The target is the bacterial small ribosomal subunit protein uS9.

Target sequence: MADRQQYYGTGRRKSSTARVFLRPGKGEIKVNNRALEDYFGRETSCMIVRQPLETVDVIGKFDIYATVVGGGISGQAGAVRLGIARALVAYDEHDLAEDAEPNPNSFRRKLRARGLLTRDSRRVERKKVGLHKARRATQYSKR

Starting nanobody, numbered sequentially along the chain: QVQLQESGGGLVQPGGSLRLSCAASGTDDIPTSRGWYRQAPGKERELVASISASGSTTYAESVEGRFTISRDNVKNTLYLQMNSLKPEDTAMYYCRDYLYNSWGQGTQVTVSS

The two are predicted to dock like this:
């Protein structure tokens, strides 16, 4: 196989889960083996997916392959966006020490400033670990 | 694709200094993550220093405070300033581009009396 490097990120939004692979390329984005515009159909969803790339000014520099399952189109676009953002951070930080000095120009800082690395929505239910004995925990049970 | 060419190695006495250069061609003007590695005879190649696409730097403990990685994005060239050189720094030094996973051919650094 070629010695091509790739960077990986995952994203979750609502019920959607995305796995994103970022490789050197010309800006091709595929989702579930279909072109971005074909898969999502709506320009707003395509714009959402591209936000991390625009934020760190790398439009046209990567080929991106994503798989996404679950949820509706809105959740899937958000999941893919987060996966792309995380893959970009992985690329920017792959050798950084855990206690490295903050870099105001880092991909992580830029992406956080735009809210593109938001970890979990408060609507995401809690994991069983430690909290399962209670039942309808806050966000997922608040009706 | 990116092609990398190192230069600036040589023979130097302990305590001396060298500046390595790595010119890149065949890539865009946009900065990419790059690093310097070294390999002494009989040892595995090890990271010396790297610089991320956004400019964050990382150094191996053995060289921290003595070596400085930098780059010139206009010339598309990566640098390693090596000060206070020790015999343990003797190795072949390689430049790497992390996006294309490309390596240069290496430049020899020898620190000896």

Every structure and binding outcome here is a computational prediction, not a measurement.

## Trial 1: Ser54Leu

The first swap puts leucine at Ser54 in the binder's CDR2 loop. This serine hydrogen-bonds to target Asp92 and Asn103 through both backbone and side chain, and rests against Ser106 and Phe107.

Computationally, the variant binds far less favorably than its parent sequence and is dropped. No reliable binding pose emerges, probably because leucine lacks the hydroxyl and crowds a polar site.

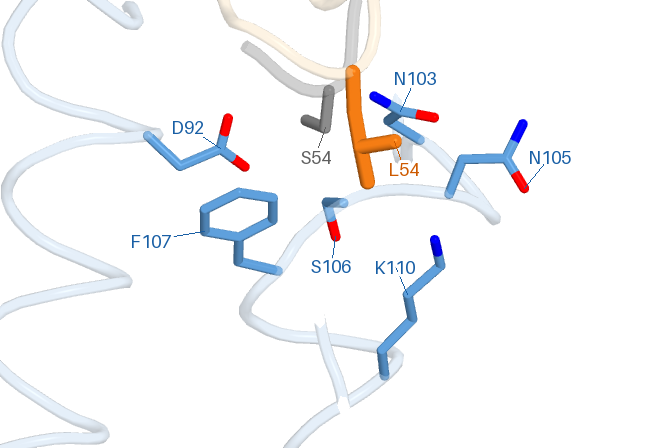
Ser54Leu overlaid on the parent's pose near target Asp92, Asn103 and Phe107, with the old side chain gray, the new one orange and target residues blue. Throughout, dashed lines are the polar contacts of just the one model drawn; some don't hold up in repeat predictions, and the text doesn't count them.

## Trial 2: Thr32Pro

Thr32, in CDR1, only grazes target Tyr91. Swapped into the parent sequence, Thr32Pro boosts predicted binding and is kept.

Proline hardly touches Tyr91 either, but the backbone of binder Pro31 gains a hydrogen bond to it. Consecutive prolines may hold the loop in a helpful shape.

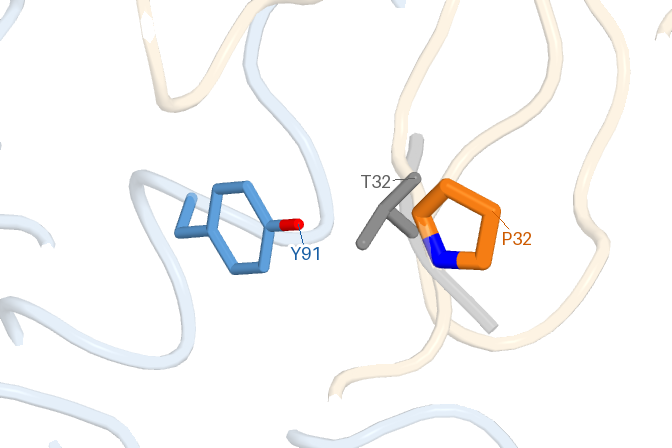
Thr32Pro beside target Tyr91.

## Trial 3: Ser54Val, Thr57Arg and Tyr100Phe

In the parent, Ser54 bonds to target Asp92 and Asn103, Thr57 brushes target Leu96, and CDR3's Tyr100 lies against target Pro24.

Together, these swaps sharply decrease predicted affinity and are discarded. The complex becomes uncertain. Given the first trial, losing serine is a plausible cause, though the other swaps may contribute.

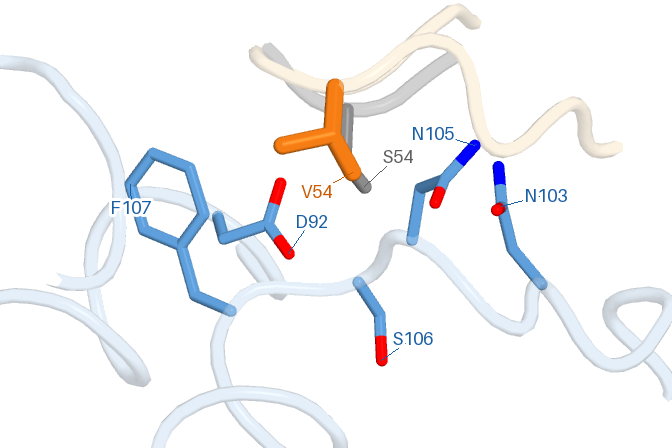
Ser54Val among target Asp92, Asn103, Ser106 and Phe107.

## Trial 4: Ser33Glu

CDR1's Ser33 sits against target Tyr91, bonds to it through the backbone, and also hydrogen-bonds to target His94.

With Ser33Glu, computed binding is far worse, so the parent stands. The binder cannot be placed with confidence. Glutamate may be too long here, and it would bring negative charge toward target Asp92 and Glu93.

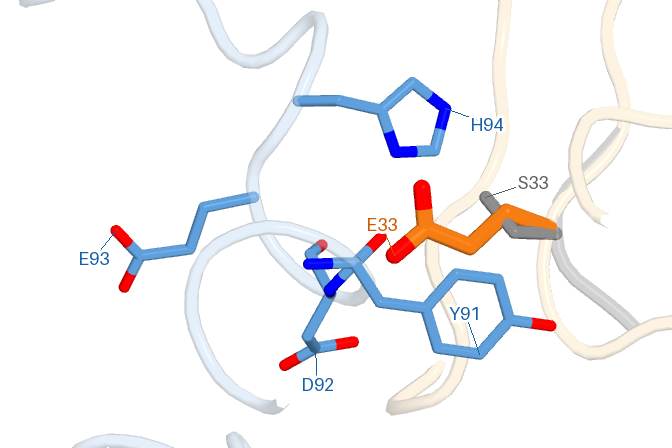
Ser33Glu overlaid on the parent's pose, with target Tyr91, Asp92, Glu93 and His94.

## Trial 5: Asp29Pro and Ala53Phe

Asp29 in CDR1 forms a salt bridge with target Lys61. Ala53 in CDR2 nestles against target Tyr91 and Phe107, its backbone bonded to Asp92.

The pair severely impairs modelled binding and is rejected, leaving no dependable pose. Proline cannot form the salt bridge, and phenylalanine may overfill alanine's space. Either could be responsible.

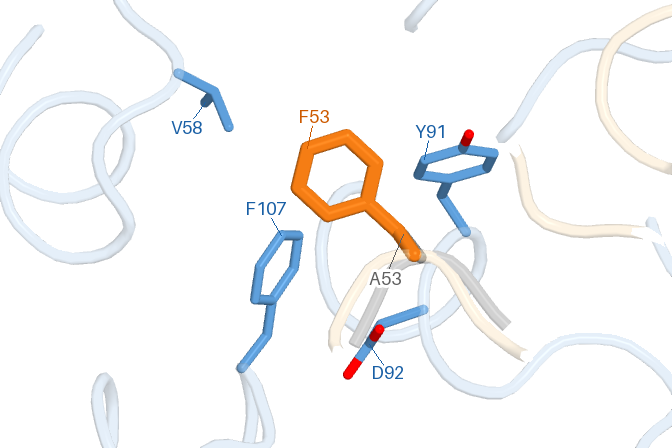
Ala53Phe with target Val58, Tyr91, Asp92 and Phe107.

## Trial 6: Ile30Pro, Ser54Glu and Tyr100Gln

These swaps span all three loops. Binder Ile30 leans on target Lys61, Ser54 bonds to target Asp92 and Asn103, and Tyr100 contacts target Pro24.

Expected affinity falls steeply, and the parent is retained. Without a trustworthy structure, the cause stays open, although glutamate beside target Asp92 suggests charge repulsion.

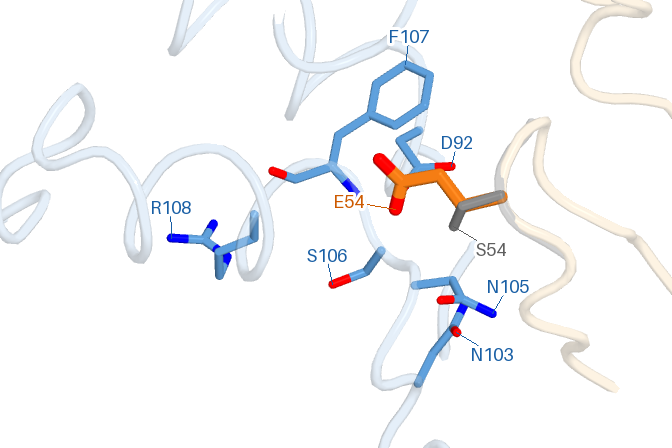
Ser54Glu overlaid on the parent's pose near target Asp92, Asn103 and Arg108.

## Trial 7: Asp29Glu and Ser52Asp

Binder Asp29 pairs with target Lys61, while CDR2's Ser52 hydrogen-bonds to the backbone and side chain of target Asp92.

Computationally, this variant binds much less favorably and is set aside, with no clear pose. Asp29Glu preserves charge, so suspicion falls more on Ser52Asp, which replaces a hydrogen-bond donor with an acid facing another acid. Neither swap is tested alone.

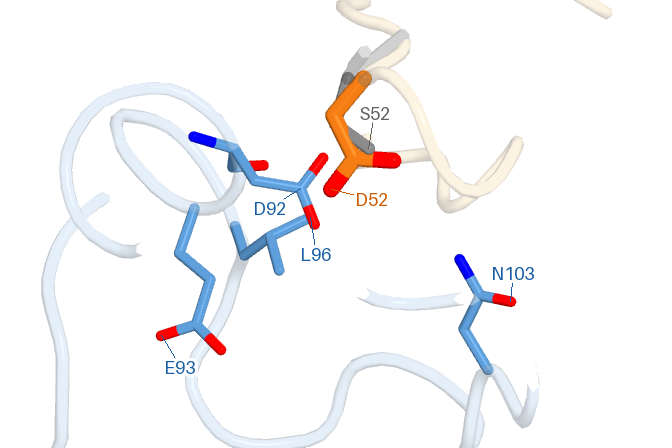
Ser52Asp overlaid on the parent's pose, with target Asp92, Glu93, Leu96 and Asn103.

## Trial 8: Thr57Ile

Thr57 in CDR2 makes only glancing contact with target Leu96. Thr57Ile boosts predicted binding and joins the parent sequence.

Isoleucine has no consistent target contact, and binder Ser56 stops touching Leu96. The contacts do not explain this gain.

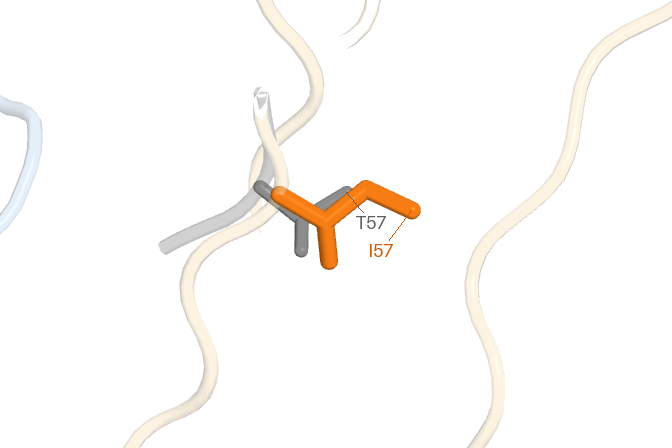
Thr57Ile, with no target residue close enough to draw.

## Trial 9: Tyr98His

CDR3's Tyr98 rests on target His94, and its backbone bonds to target Tyr7. Tyr98His leaves predicted affinity essentially unchanged, so tyrosine stays.

Histidine preserves those contacts and adds a hydrogen bond to target Asp95. That bond may only repay the cost of displacing water from the polar groups.

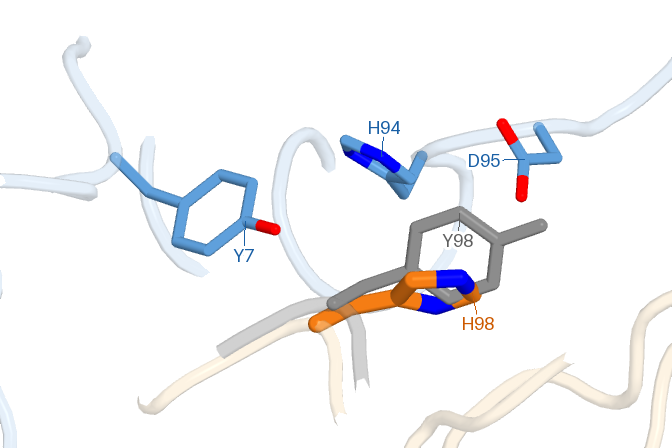
Tyr98His with target Tyr7, His94 and Asp95.

## Trial 10: Ser56Thr and Thr58Ser

In CDR2, Ser56 hydrogen-bonds to target Asn103, and Thr58 skims target Leu96 and Ala97. The binder carrying both swaps is computed to bind more favorably and becomes the parent.

Thr56 keeps the bond and now presses against target Leu96 and Asn103, while Ser58 meets target Ala100. Between them, binder Ile57 gains packing and a backbone-to-backbone hydrogen bond with target Glu101. Adding one methyl group and removing another may seat the loop more closely, but neither swap can be credited alone.

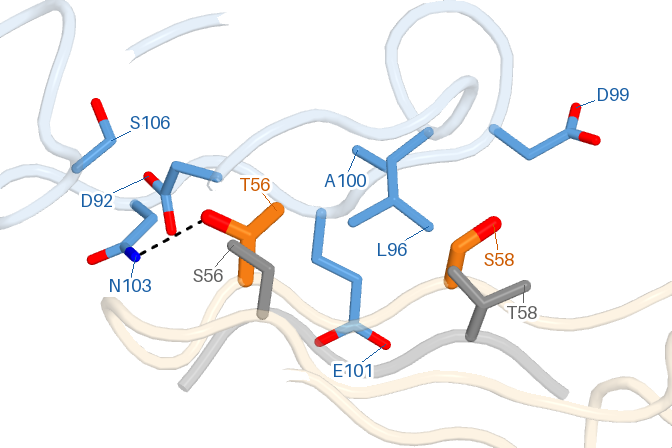
Ser56Thr and Thr58Ser with target Leu96, Ala100, Glu101 and Asn103.

## Trial 11: Ile57Met, Tyr98His and Leu99Met

Binder Ile57 engages target Glu101, and Tyr98 contacts target Tyr7 and His94. CDR3's Leu99 occupies a hydrophobic patch formed by target Tyr7, Pro24, Phe62 and Tyr91.

Swapped in together, these changes boost modelled binding, and all carry forward.

Met99 covers the same patch and adds a backbone-to-backbone bond with target Gln5. His98 retains tyrosine's contacts, while Met57 keeps only the backbone bond to Glu101. Elsewhere, binder Pro31 reaches target Phe62, and framework residues Tyr37 and Leu47 engage target Asp95. The binder may be settling differently, though this trial cannot say which swap drives that.

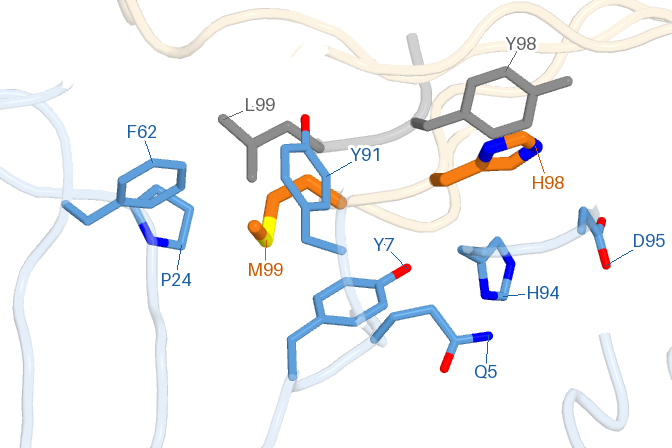
Leu99Met and Tyr98His with target Gln5, Tyr7, Pro24, Phe62, Tyr91 and His94.

## Trial 12: Met99Leu

This swap restores leucine where Met99 contacts the target's hydrophobic patch and Gln5. It greatly decreases predicted affinity, so methionine remains.

Leucine keeps the same local partners, including Gln5. Farther away, binder Ile30 gains contact with target Tyr91, but Pro31 leaves target Phe62, Thr56 loses its packing against target Asn103, and Met57 loses its bond to target Glu101. Flexible, unbranched methionine probably fits the patch in a way that lets the other loops seat well.

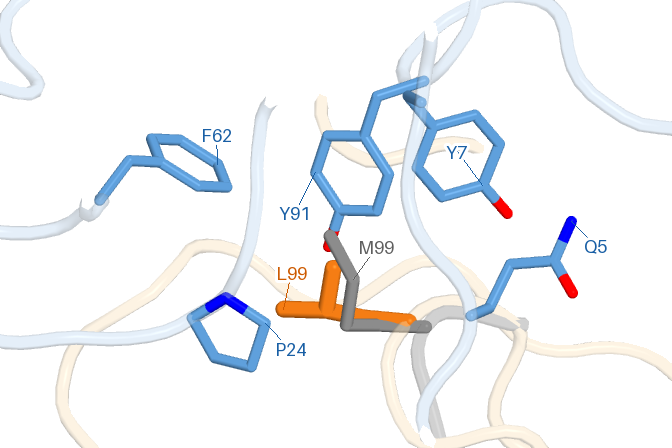
Met99Leu with target Gln5, Tyr7, Pro24, Phe62 and Tyr91.

## Trial 13: His98Phe

Binder His98 lies against target His94, with a backbone bond to target Tyr7. Computationally, the His98Phe variant binds comparably to the parent, which is retained.

Phenylalanine keeps these contacts and also touches target Asp95. The position's tolerance likely reflects a backbone bond and packing that all three tested rings can supply.

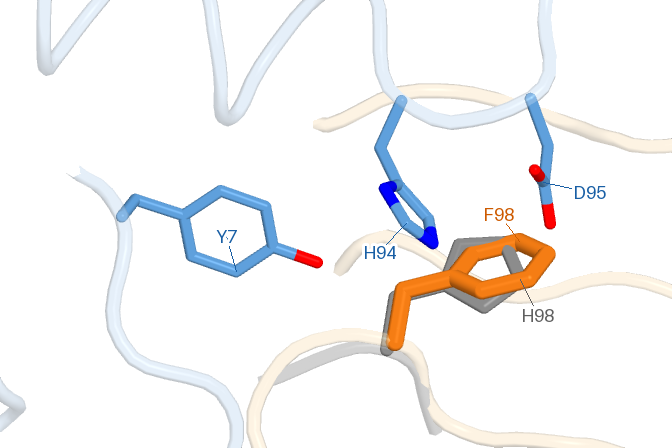
His98Phe with target Tyr7, His94 and Asp95.

## Trial 14: Pro31Ile

CDR1's Pro31 fits against target Val58 and Phe62, and its backbone bonds to target Tyr91. Pro31Ile badly impairs predicted binding and is dropped.

Isoleucine touches target Val58 and Phe107 but loses Phe62 and the Tyr91 bond. Although binder Met99 gains contact with target Arg23, Ile30 leaves target Pro24, and Ser50 and Ser52 lose bonds to the target's backbone. Proline's rigid ring may organize the interface well beyond its own loop.

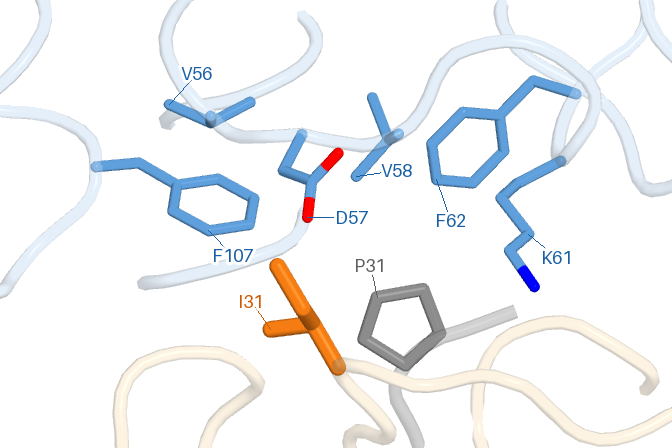
Pro31Ile near target Val58, Lys61, Phe62 and Phe107.

## Trial 15: Ser54Arg

Arginine replaces binder Ser54, still bonded to target Asp92 and Asn103. The swap sharply decreases expected affinity and is rejected.

No convincing pose results. Hydrophobic, acidic and basic replacements have all fared poorly here, some alongside other swaps, suggesting that the site depends on serine's small size and hydroxyl.

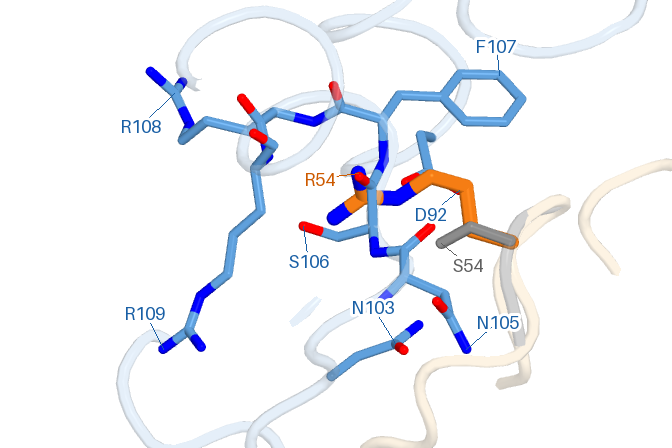
Ser54Arg overlaid on the parent's pose near target Asp92, Asn103, Arg108 and Arg109.

## What uS9 wants from a binder

The best design comes from trial 11 and is predicted to bind far better than the start. It carries Thr32Pro, Ser56Thr, Thr57Met, Thr58Ser, Tyr98His and Leu99Met.

Final sequence: QVQLQESGGGLVQPGGSLRLSCAASGTDDIPPSRGWYRQAPGKERELVASISASGTMSYAESVEGRFTISRDNVKNTLYLQMNSLKPEDTAMYYCRDHMYNSWGQGTQVTVSS

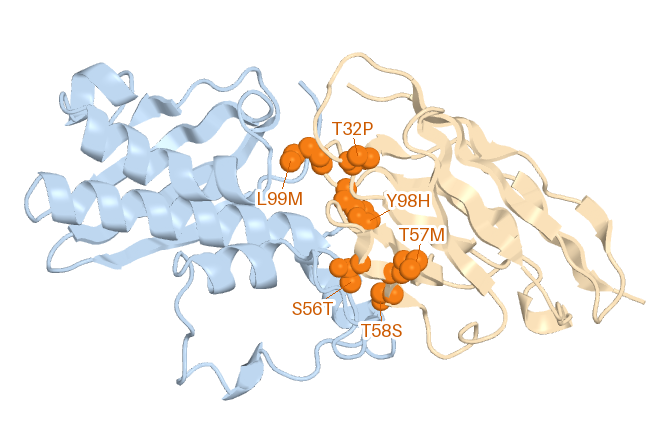
The final complex, with the target pale blue, the binder pale orange and side chains that differ from the start as orange spheres.

In CDR2, the predictions favor small residues around target Asp92 and Asn103: serines at 52 and 54 for hydrogen bonding, with alanine between them. Thr56 and Ser58 help as a pair, while position 57 contacts the target through its backbone.

In CDR1, they favor rigid prolines at 31 and 32 and a small Ser33 beside target Tyr91. In CDR3, they prefer methionine to leucine at 99, against the hydrophobic patch, while 98 accepts tyrosine, histidine or phenylalanine. Binder Tyr37 and Arg96 supply a hydrogen bond and a salt bridge to target Asp95, though neither is varied.

The predictions argue against enlarging Ser54, putting glutamate at 33 or trading Pro31 for isoleucine. Bulk at 53 and an acid at 52 also look risky, although that evidence comes only from combined swaps.